# Fitting an antibody Fv to a DUF7674 domain-containing protein

The starting design is an antibody Fv, a paired heavy-chain and light-chain variable domain, set against a DUF7674 domain-containing protein from Bacteroidota. All structures and binding effects described here are computed and would need to be confirmed by experiment.

Target: MNFIIVKRELPQQEFLQHLVKQFPAIDSEVMDEDYNGLIHLQVGCLARYANNCLSTVRLDELRRVFDFFHKTLKKVDSNTENALYVSFLERVEMEGDSINAKQARMLLQSEYLRLWYELRS

Starting design: VH: EVQLVESGGGLVKPGGSLRLSCAASGFSDGVDDDHWVRQAPGKGLEWVSSIRNGVDDIYYADSVKGRFTISRDNSGNSLFLQMNSLRVEDTAVYYCARQYIDPYGPPSAQGPINWGQGTLVTVSS VL: QSVLTQTPSASGTPGQRVTISCSGSRSNIGSKHVYWFQQFPGAAPQLLIYRHNNRASGVPARFSGSKSDTSASLAISGLRSEDEAHYYCAARDSSINGWVFGGGTKVTVL

Modelled complex:
């Protein structure tokens, strides 16, 4: 007898609760009434946070952001997955030859770094 | 410069129908929350209905539920209000208003509201 | 009957400070952003303040907003004759999933 195992897709509201629990500093922005129901804008808050980590040289925190991205990408629904690509990954500004930019790019798994280059070209 | 221009107002008998339009121009790409707000002669502002771009997030004031329908075209350049079963108490200037959400902007820049100049609806025997 | 309660009128002489109150509940002002609109006779409303205390583009610094608990205030310092208008507070309300407005305050410059 064959069993079909259906992996539960994380509902958007559950994903958002995980996001703000991991990154309390963006809770009020992610949960703002103006962003309600707008997954791309809510995920975009994480990109803004990542870019702030870059500009203030907080690479340990940026690693936590990319770890969250890697961990959740395979668990979310297709709309949230798309937002993680085009409203998070695409918006992270890691161009250039600075030590900070090079170190930031090394925090992404190779598959997603290649995708980042394609999205930013 | 951004602009909202309402049209379609006029005189109609009770029980009749009227369709309002709001033409939007000059807005940047982004998310729009669109609203109809009315003001009866000599009275204050009253919310009628709202719609958010690209989602099933449509709301109505209790006083108009089942009689009014808000809609947008796919471009977001036109907002509509279909008004059926009109009553004398629906007599008002109807304004469209647009709340802009910048997907790239900081939180403090979110939610400014622009208003049209209004269109008069008179419901009278 | 407006959902938000505003003082119906306020007045001052040029240069004075005028304060307008707006009282609501936890379902609106207590949990949602507060907006203020200015309306001149025969004209459409215009945004003055959004997110409790942010001035809209082009609004002079003499206009300021604040919020505490379930109430909000609009202050006009250095009152000028051109400030004579109706002022409306507004917020979203979670109980109706829509907007609620105050009844308006007529500001008169003496």
């Amino acid at each position: 007898m064959n069993f079909i195992i259906v992996k539960r897709e994380l509902p958007q509201q559950e994903f958002l609760q995980h996001l703000v629990k991991q990154f309390p500093a963006i809770d009020s922005e992610v949960m703002d009434e103006d962003y309600n129901g707008l997954i791309h804008l809510q995920v975009g808050c994480l990109a803004r946070y990542a870019n702030n980590c870059l500009s203030t040289v907080r690479l340990d925190e940026l690693r936590r952001v990319f770890d969250f991205f890697h961990k959740t990408l395979k668990k979310v629904d297709s709309n949230t997955e798309n937002a993680l690509y085009v409203s998070f990954l695409e918006r992270v500004e890691m161009e250039g030859d600075s030590i900070n930019a090079k170190q930031a790019r090394m925090l992404l798994q190779s598959e997603y770094l290649r995708l980042w280059y394609e999205l930013r070209s | 410069e951004v602009q909202l221009v309402e049209s379609g107002g006029g005189l109609v008998k009770p029980g009749g129908s009227l369709r309002l339009s709001c033409a939007a121009s000059g807005f940047s790409d982004g998310v729009d929350d669109d609203h109809w707000v009315r003001q009866a002669p000599g009275k204050g502002l009253e919310w009628v209905s709202s719609i958010r771009n690209g989602v099933d997030d449509i709301y109505y004031a209790d006083s108009v539920k089942g009689r009014f329908t808000i809609s947008r075209d796919n471009s977001g350049n036109s907002l509509f209000l279909q008004m059926n079963s009109l009553r004398v108490e629906d007599t008002a200037v109807y304004y469209c208003a647009r709340q802009y959400i910048d997907p790239y902007g900081p939180p403090s820049a979110q939610g400014p509201i622009n208003w049209g100049q209004g269109t008069l609806v008179t419901v009278s025997s | 009957q407006s959902v938000l309660t505003q003082t119906p009128s306020a007045s001052g002489t040029p240069g004075q400070r005028v304060t307008i109150s707006c009282s609501g509940s936890r379902s609106n002002i207590g949990s949602k952003h507060v907006y203020w609109f200015q309306q001149f006779p025969g004209a459409a409303p215009q945004l003055l303040i959004y997110r409790h205390n942010n001035r809209a583009s082009g609004v002079p610094a003499r206009f300021s907003g604040s919020k505490s608990d379930t109430s909000a205030s609009l202050a006009i310092s250095g009152l000028r004759s051109e400030d004579e208008a109706h002022y409306y507070c507004a917020a979203r309300d979670s109980s109706i999933n829509g907007w609620v407005f105050g009844g308006g305050t007529k500001v008169t410059v003496l």

Residues are numbered sequentially along each chain, without an antibody numbering scheme.

The light chain faces an acidic stretch of the target, D32, E33 and D34. Light-chain R51 forms salt bridges with D32 and D34, and R92 forms one with E33, while K32 and H33 also lie against this stretch. Heavy-chain CDR-H3 spreads over target E29, D34, Y35, L41 and R91, and heavy-chain V31 rests on target L38.

Each trial mutates the parent sequence, meaning the best design up to that point.

## 1. Heavy-chain Y104W

Y104, in CDR-H3, lies against target R91. Y104W is predicted to have essentially no effect on binding, and the parent sequence is kept. Tryptophan rests on the same arginine, and light-chain R92 gains a salt bridge with target D34. In this pose, either aromatic ring can apparently provide a flat face for R91.

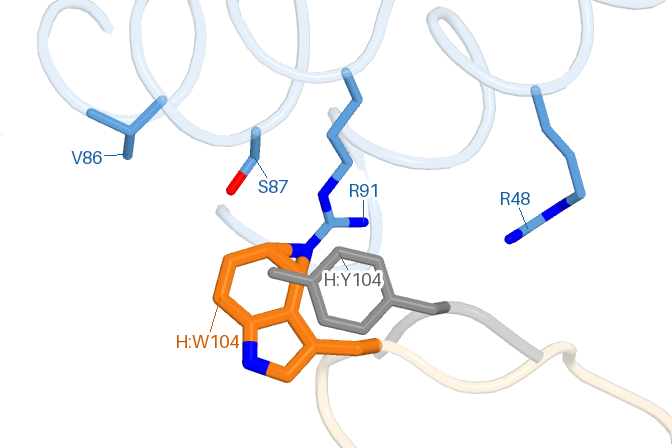
Heavy-chain Y104W near target R48, V86, S87 and R91, with the old side chain gray, the new one orange and target residues blue. The close-ups each come from a single predicted structure, whose polar contacts are dashed; the text goes by what most predictions agree on, which may be fewer bonds.

## 2. Heavy-chain P107Y

P107, also in CDR-H3, sits against target E29. This mutation is predicted to weaken binding greatly and is dropped. The variant has no reliable modelled placement. Proline restricts the backbone, so a bulky tyrosine may both relax the loop's shape and crowd the target.

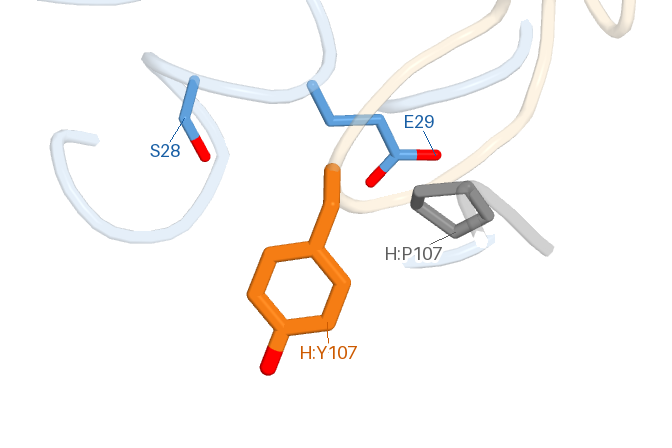
Heavy-chain P107Y laid onto the parent's pose, beside target S28 and E29.

## 3. Light-chain R92P

R92, in CDR-L3, lies along target E33 and pairs with its charge. The R92P variant's predicted grip is far looser than before, so arginine stays. No dependable pose emerges. Proline removes the positive charge and may also distort the loop, and this trial cannot separate the two effects.

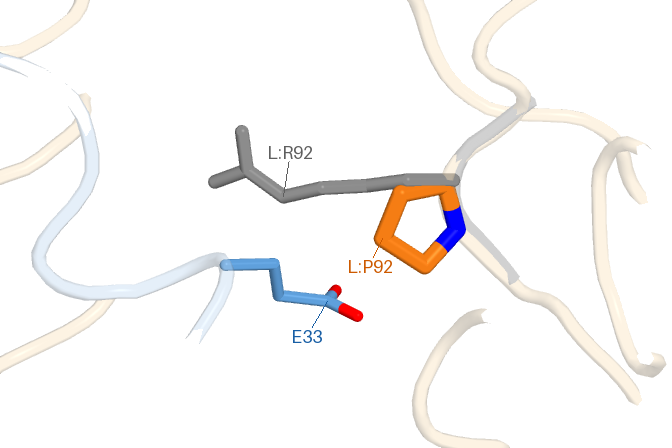
Light-chain R92P overlaid on the parent's pose, with target E33.

## 4. Light-chain R51K

R51, in CDR-L2, bridges target D32 and D34. With lysine there, binding is expected to decrease relative to the parent sequence, which is retained. The variant's position on the target is uncertain. Charge alone seems insufficient: arginine's broad guanidinium group can probably span both carboxylates better than lysine's compact amino group.

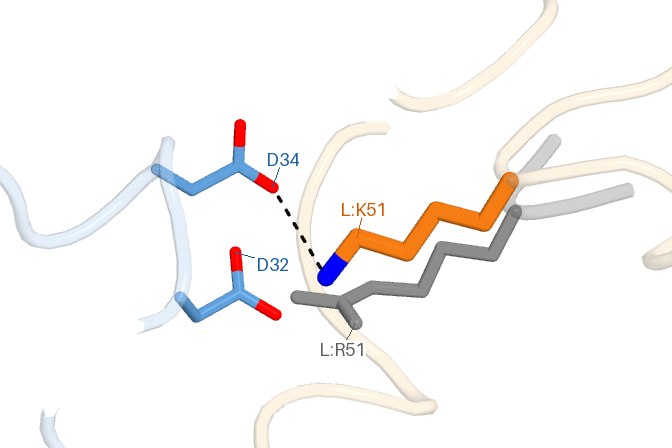
Light-chain R51K with target D32 and D34.

## 5. Heavy-chain R52K

R52, in CDR-H2, hydrogen-bonds to the backbone of target D34 and N36. With R52K in place, the binder is predicted to outperform the parent sequence, and the mutation is carried forward.

Lysine only grazes target E33, but the heavy-chain contacts shift around it. Y104 now lies against target H40 and makes a backbone hydrogen bond to R91, and Q110 settles on target L41. Meanwhile Q99 loses its hydrogen bond to target D34, and P107 leaves target E29. The gain plausibly comes from this reseating of CDR-H3, since lysine itself touches so little.

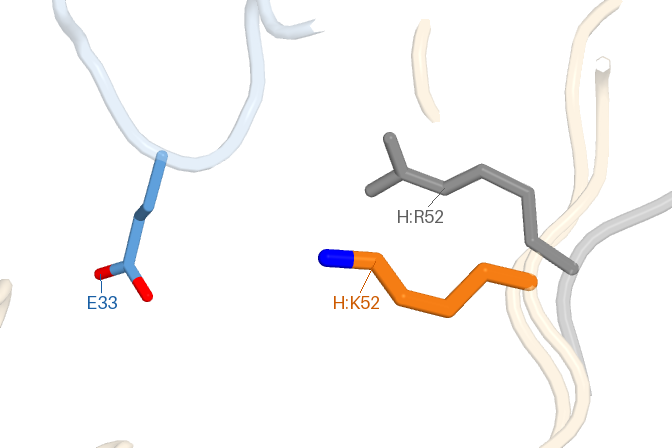
Heavy-chain R52K near target E33, with the old binder laid onto the new pose.

## 6. Heavy-chain Y104H

Y104 now engages target H40 and R91. Y104H is likely a major setback for binding and is discarded. The modelled complex has no well-defined arrangement. Histidine's smaller, more polar ring may cover H40 less well than tyrosine does.

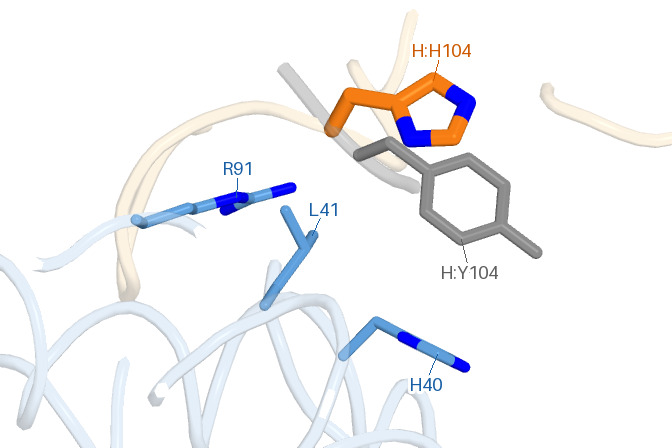
Heavy-chain Y104H placed on the parent's pose, among target H40, L41 and R91.

## 7. Heavy-chain Q110T

Q110, in CDR-H3, rests on target L41. Q110T is predicted to weaken binding sharply, so glutamine remains. The variant cannot be placed with confidence. Threonine is shorter and branches next to the backbone, so it may fall short of L41 or disturb the loop.

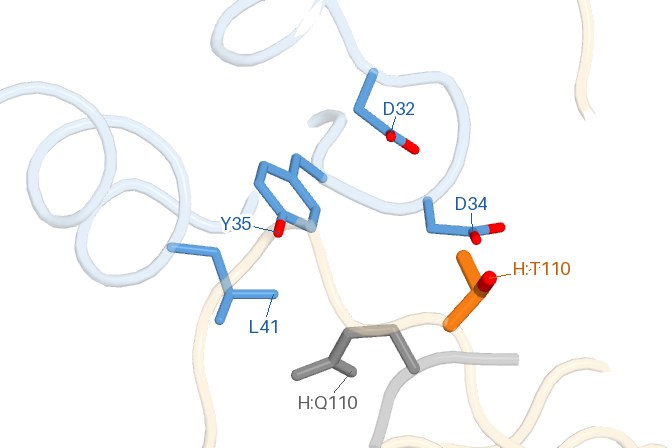
Heavy-chain Q110T laid onto the parent's pose, with target D32, D34, Y35 and L41.

## 8. Light-chain Y35A

Light-chain Y35, at the end of CDR-L1, makes only marginal contact with target D34. Alanine here is computed to weaken binding severely and is not adopted. No trustworthy pose results. So faint a contact does not explain the loss; the ring may instead support neighbouring binder loops.

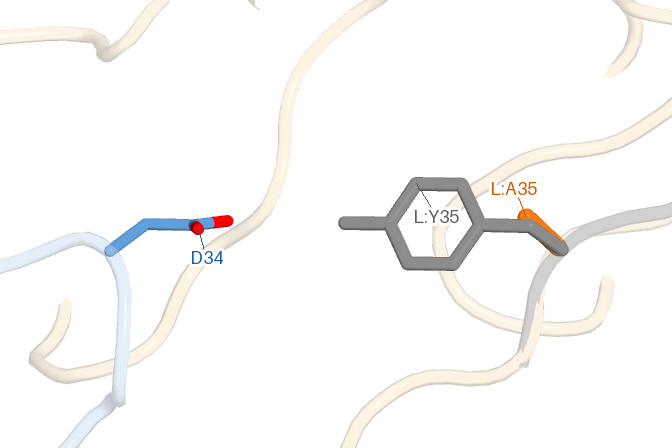
Light-chain Y35A overlaid on the parent's pose, near target D34.

## 9. Heavy-chain Q110I

Isoleucine replaces the glutamine that lies on target L41. The Q110I variant's predicted grip is much looser than before, and it is set aside. Its placement is unresolved. A hydrophobic residue might seem a natural partner for leucine, but isoleucine shares threonine's branching and lacks glutamine's amide. Together, the two variants suggest a need for an unbranched side chain with a polar tip.

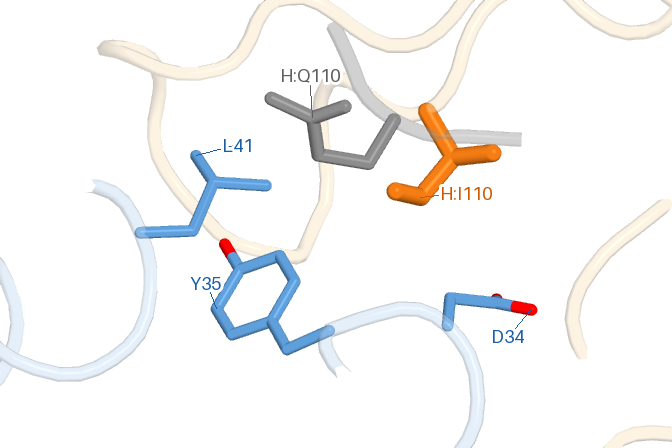
Heavy-chain Q110I with target D34, Y35 and L41.

## 10. Heavy-chain Y104W with R52K present

Tryptophan is tried again, now that Y104 contacts target H40 as well as R91. Binding is expected to fall steeply relative to the parent sequence, so tyrosine stays. The variant finds no convincing pose. The same mutation was neutral in trial 1, which suggests that the reseated loop leaves less room for a larger ring. With histidine also disfavoured, the site appears to suit tyrosine's particular size and shape.

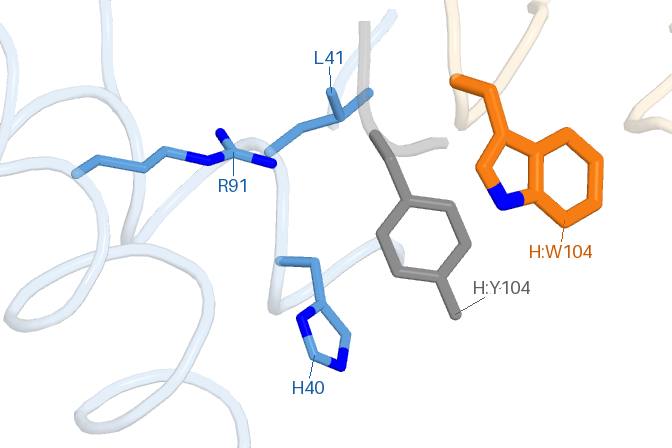
Heavy-chain Y104W placed on the parent's pose, among target H40, L41 and R91.

## 11. Heavy-chain Q99K

Q99, at the base of CDR-H3, has only brushed target D34 since trial 5. With Q99K in place, the binder is predicted to outperform the parent sequence, and lysine is carried forward alongside R52K. K99 forms a salt bridge with D34. Turning a marginal neutral contact into a charge pair on this acidic stretch probably accounts for the gain.

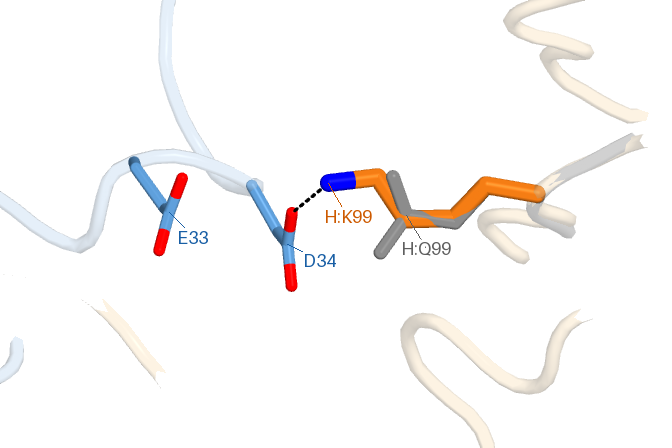
Heavy-chain Q99K beside target E33 and D34.

## 12. Light-chain H52N

H52, in CDR-L2, has no persistent contact with the target. H52N is likely an improvement in predicted binding, and it joins the parent sequence. Asparagine makes no lasting contact either, so the interface offers no direct explanation. An indirect effect on neighbouring light-chain R51 is possible.

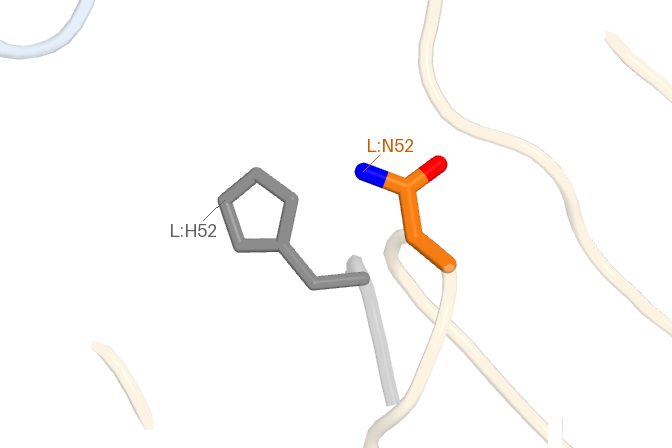
Light-chain H52N, with no target residue close enough to be drawn.

## 13. Heavy-chain K99R

K99 pairs with target D34. K99R is predicted to weaken binding, so lysine is retained. Arginine keeps the salt bridge, but heavy-chain V31 and I101 both lose contact with target L38. The bulkier head group may satisfy the charge at the expense of nearby hydrophobic packing.

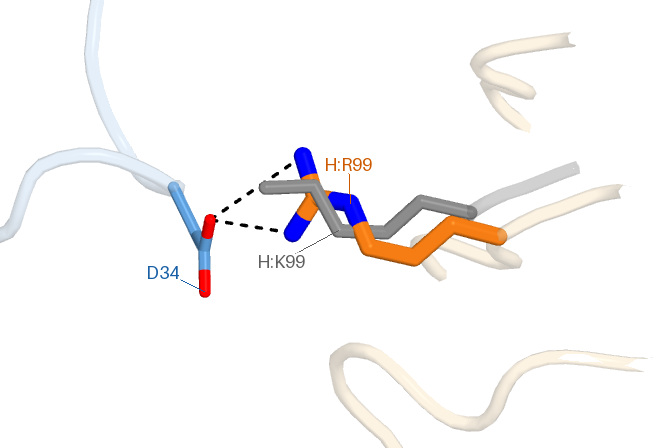
Heavy-chain K99R with target D34.

## 14. Light-chain R92K

By now, R92 only skims target E33. This CDR-L3 mutation is predicted to leave binding about as it is, and the parent sequence stands. Lysine touches E33 just as lightly. At so peripheral a contact, the two basic residues seem interchangeable.

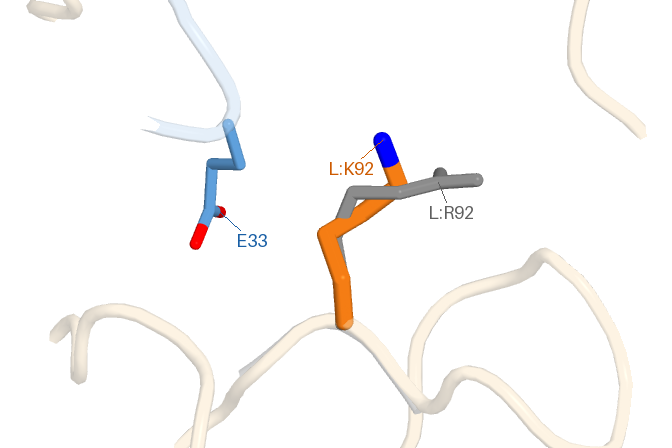
Light-chain R92K near target E33.

## The resulting design

The best design combines heavy-chain R52K/Q99K with light-chain H52N. It is predicted to bind far better than the starting design, although its modelled interface is only moderately certain.

Final design: VH: EVQLVESGGGLVKPGGSLRLSCAASGFSDGVDDDHWVRQAPGKGLEWVSSIKNGVDDIYYADSVKGRFTISRDNSGNSLFLQMNSLRVEDTAVYYCARKYIDPYGPPSAQGPINWGQGTLVTVSS VL: QSVLTQTPSASGTPGQRVTISCSGSRSNIGSKHVYWFQQFPGAAPQLLIYRNNNRASGVPARFSGSKSDTSASLAISGLRSEDEAHYYCAARDSSINGWVFGGGTKVTVL

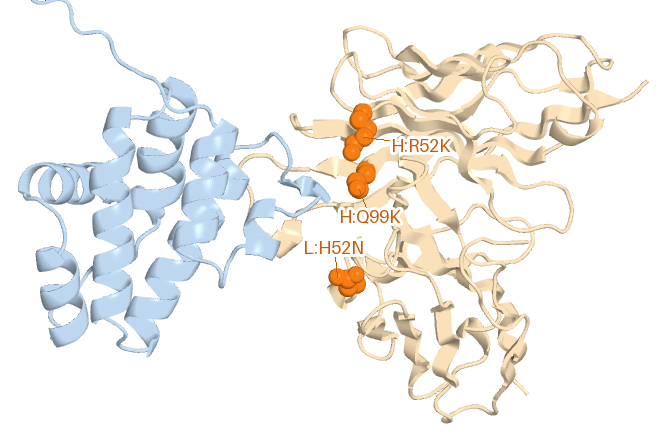
The whole final complex, with the target pale blue, the binder pale orange and the side chains that differ from the start as orange spheres.

## What this target wants from a binder

The predictions favor positive charge fitted closely to the target's D32–D34 stretch. Light-chain position 51 prefers arginine, spanning D32 and D34, whereas heavy-chain position 99 prefers lysine against D34. Light-chain H33 hydrogen-bonds to D32 and E33, and light-chain K32 lies along E33, though neither was varied.

Around this charged centre, the modelled interface relies on heavy-chain packing: V31 and I101 on target L38, Y104 at H40 and R91, P107 on R48, and Q110 on L41. Lysine at heavy-chain 52 and asparagine at light-chain 52 are favored despite little or no direct contact.

The predictions argue against histidine or tryptophan at heavy-chain 104 in this pose, tyrosine at 107, and threonine or isoleucine at 110. In the light chain, they disfavor alanine at 35 and proline at 92. Swaps between arginine and lysine need judging site by site, since the same exchange is predicted to help, hurt or change little depending on its surroundings.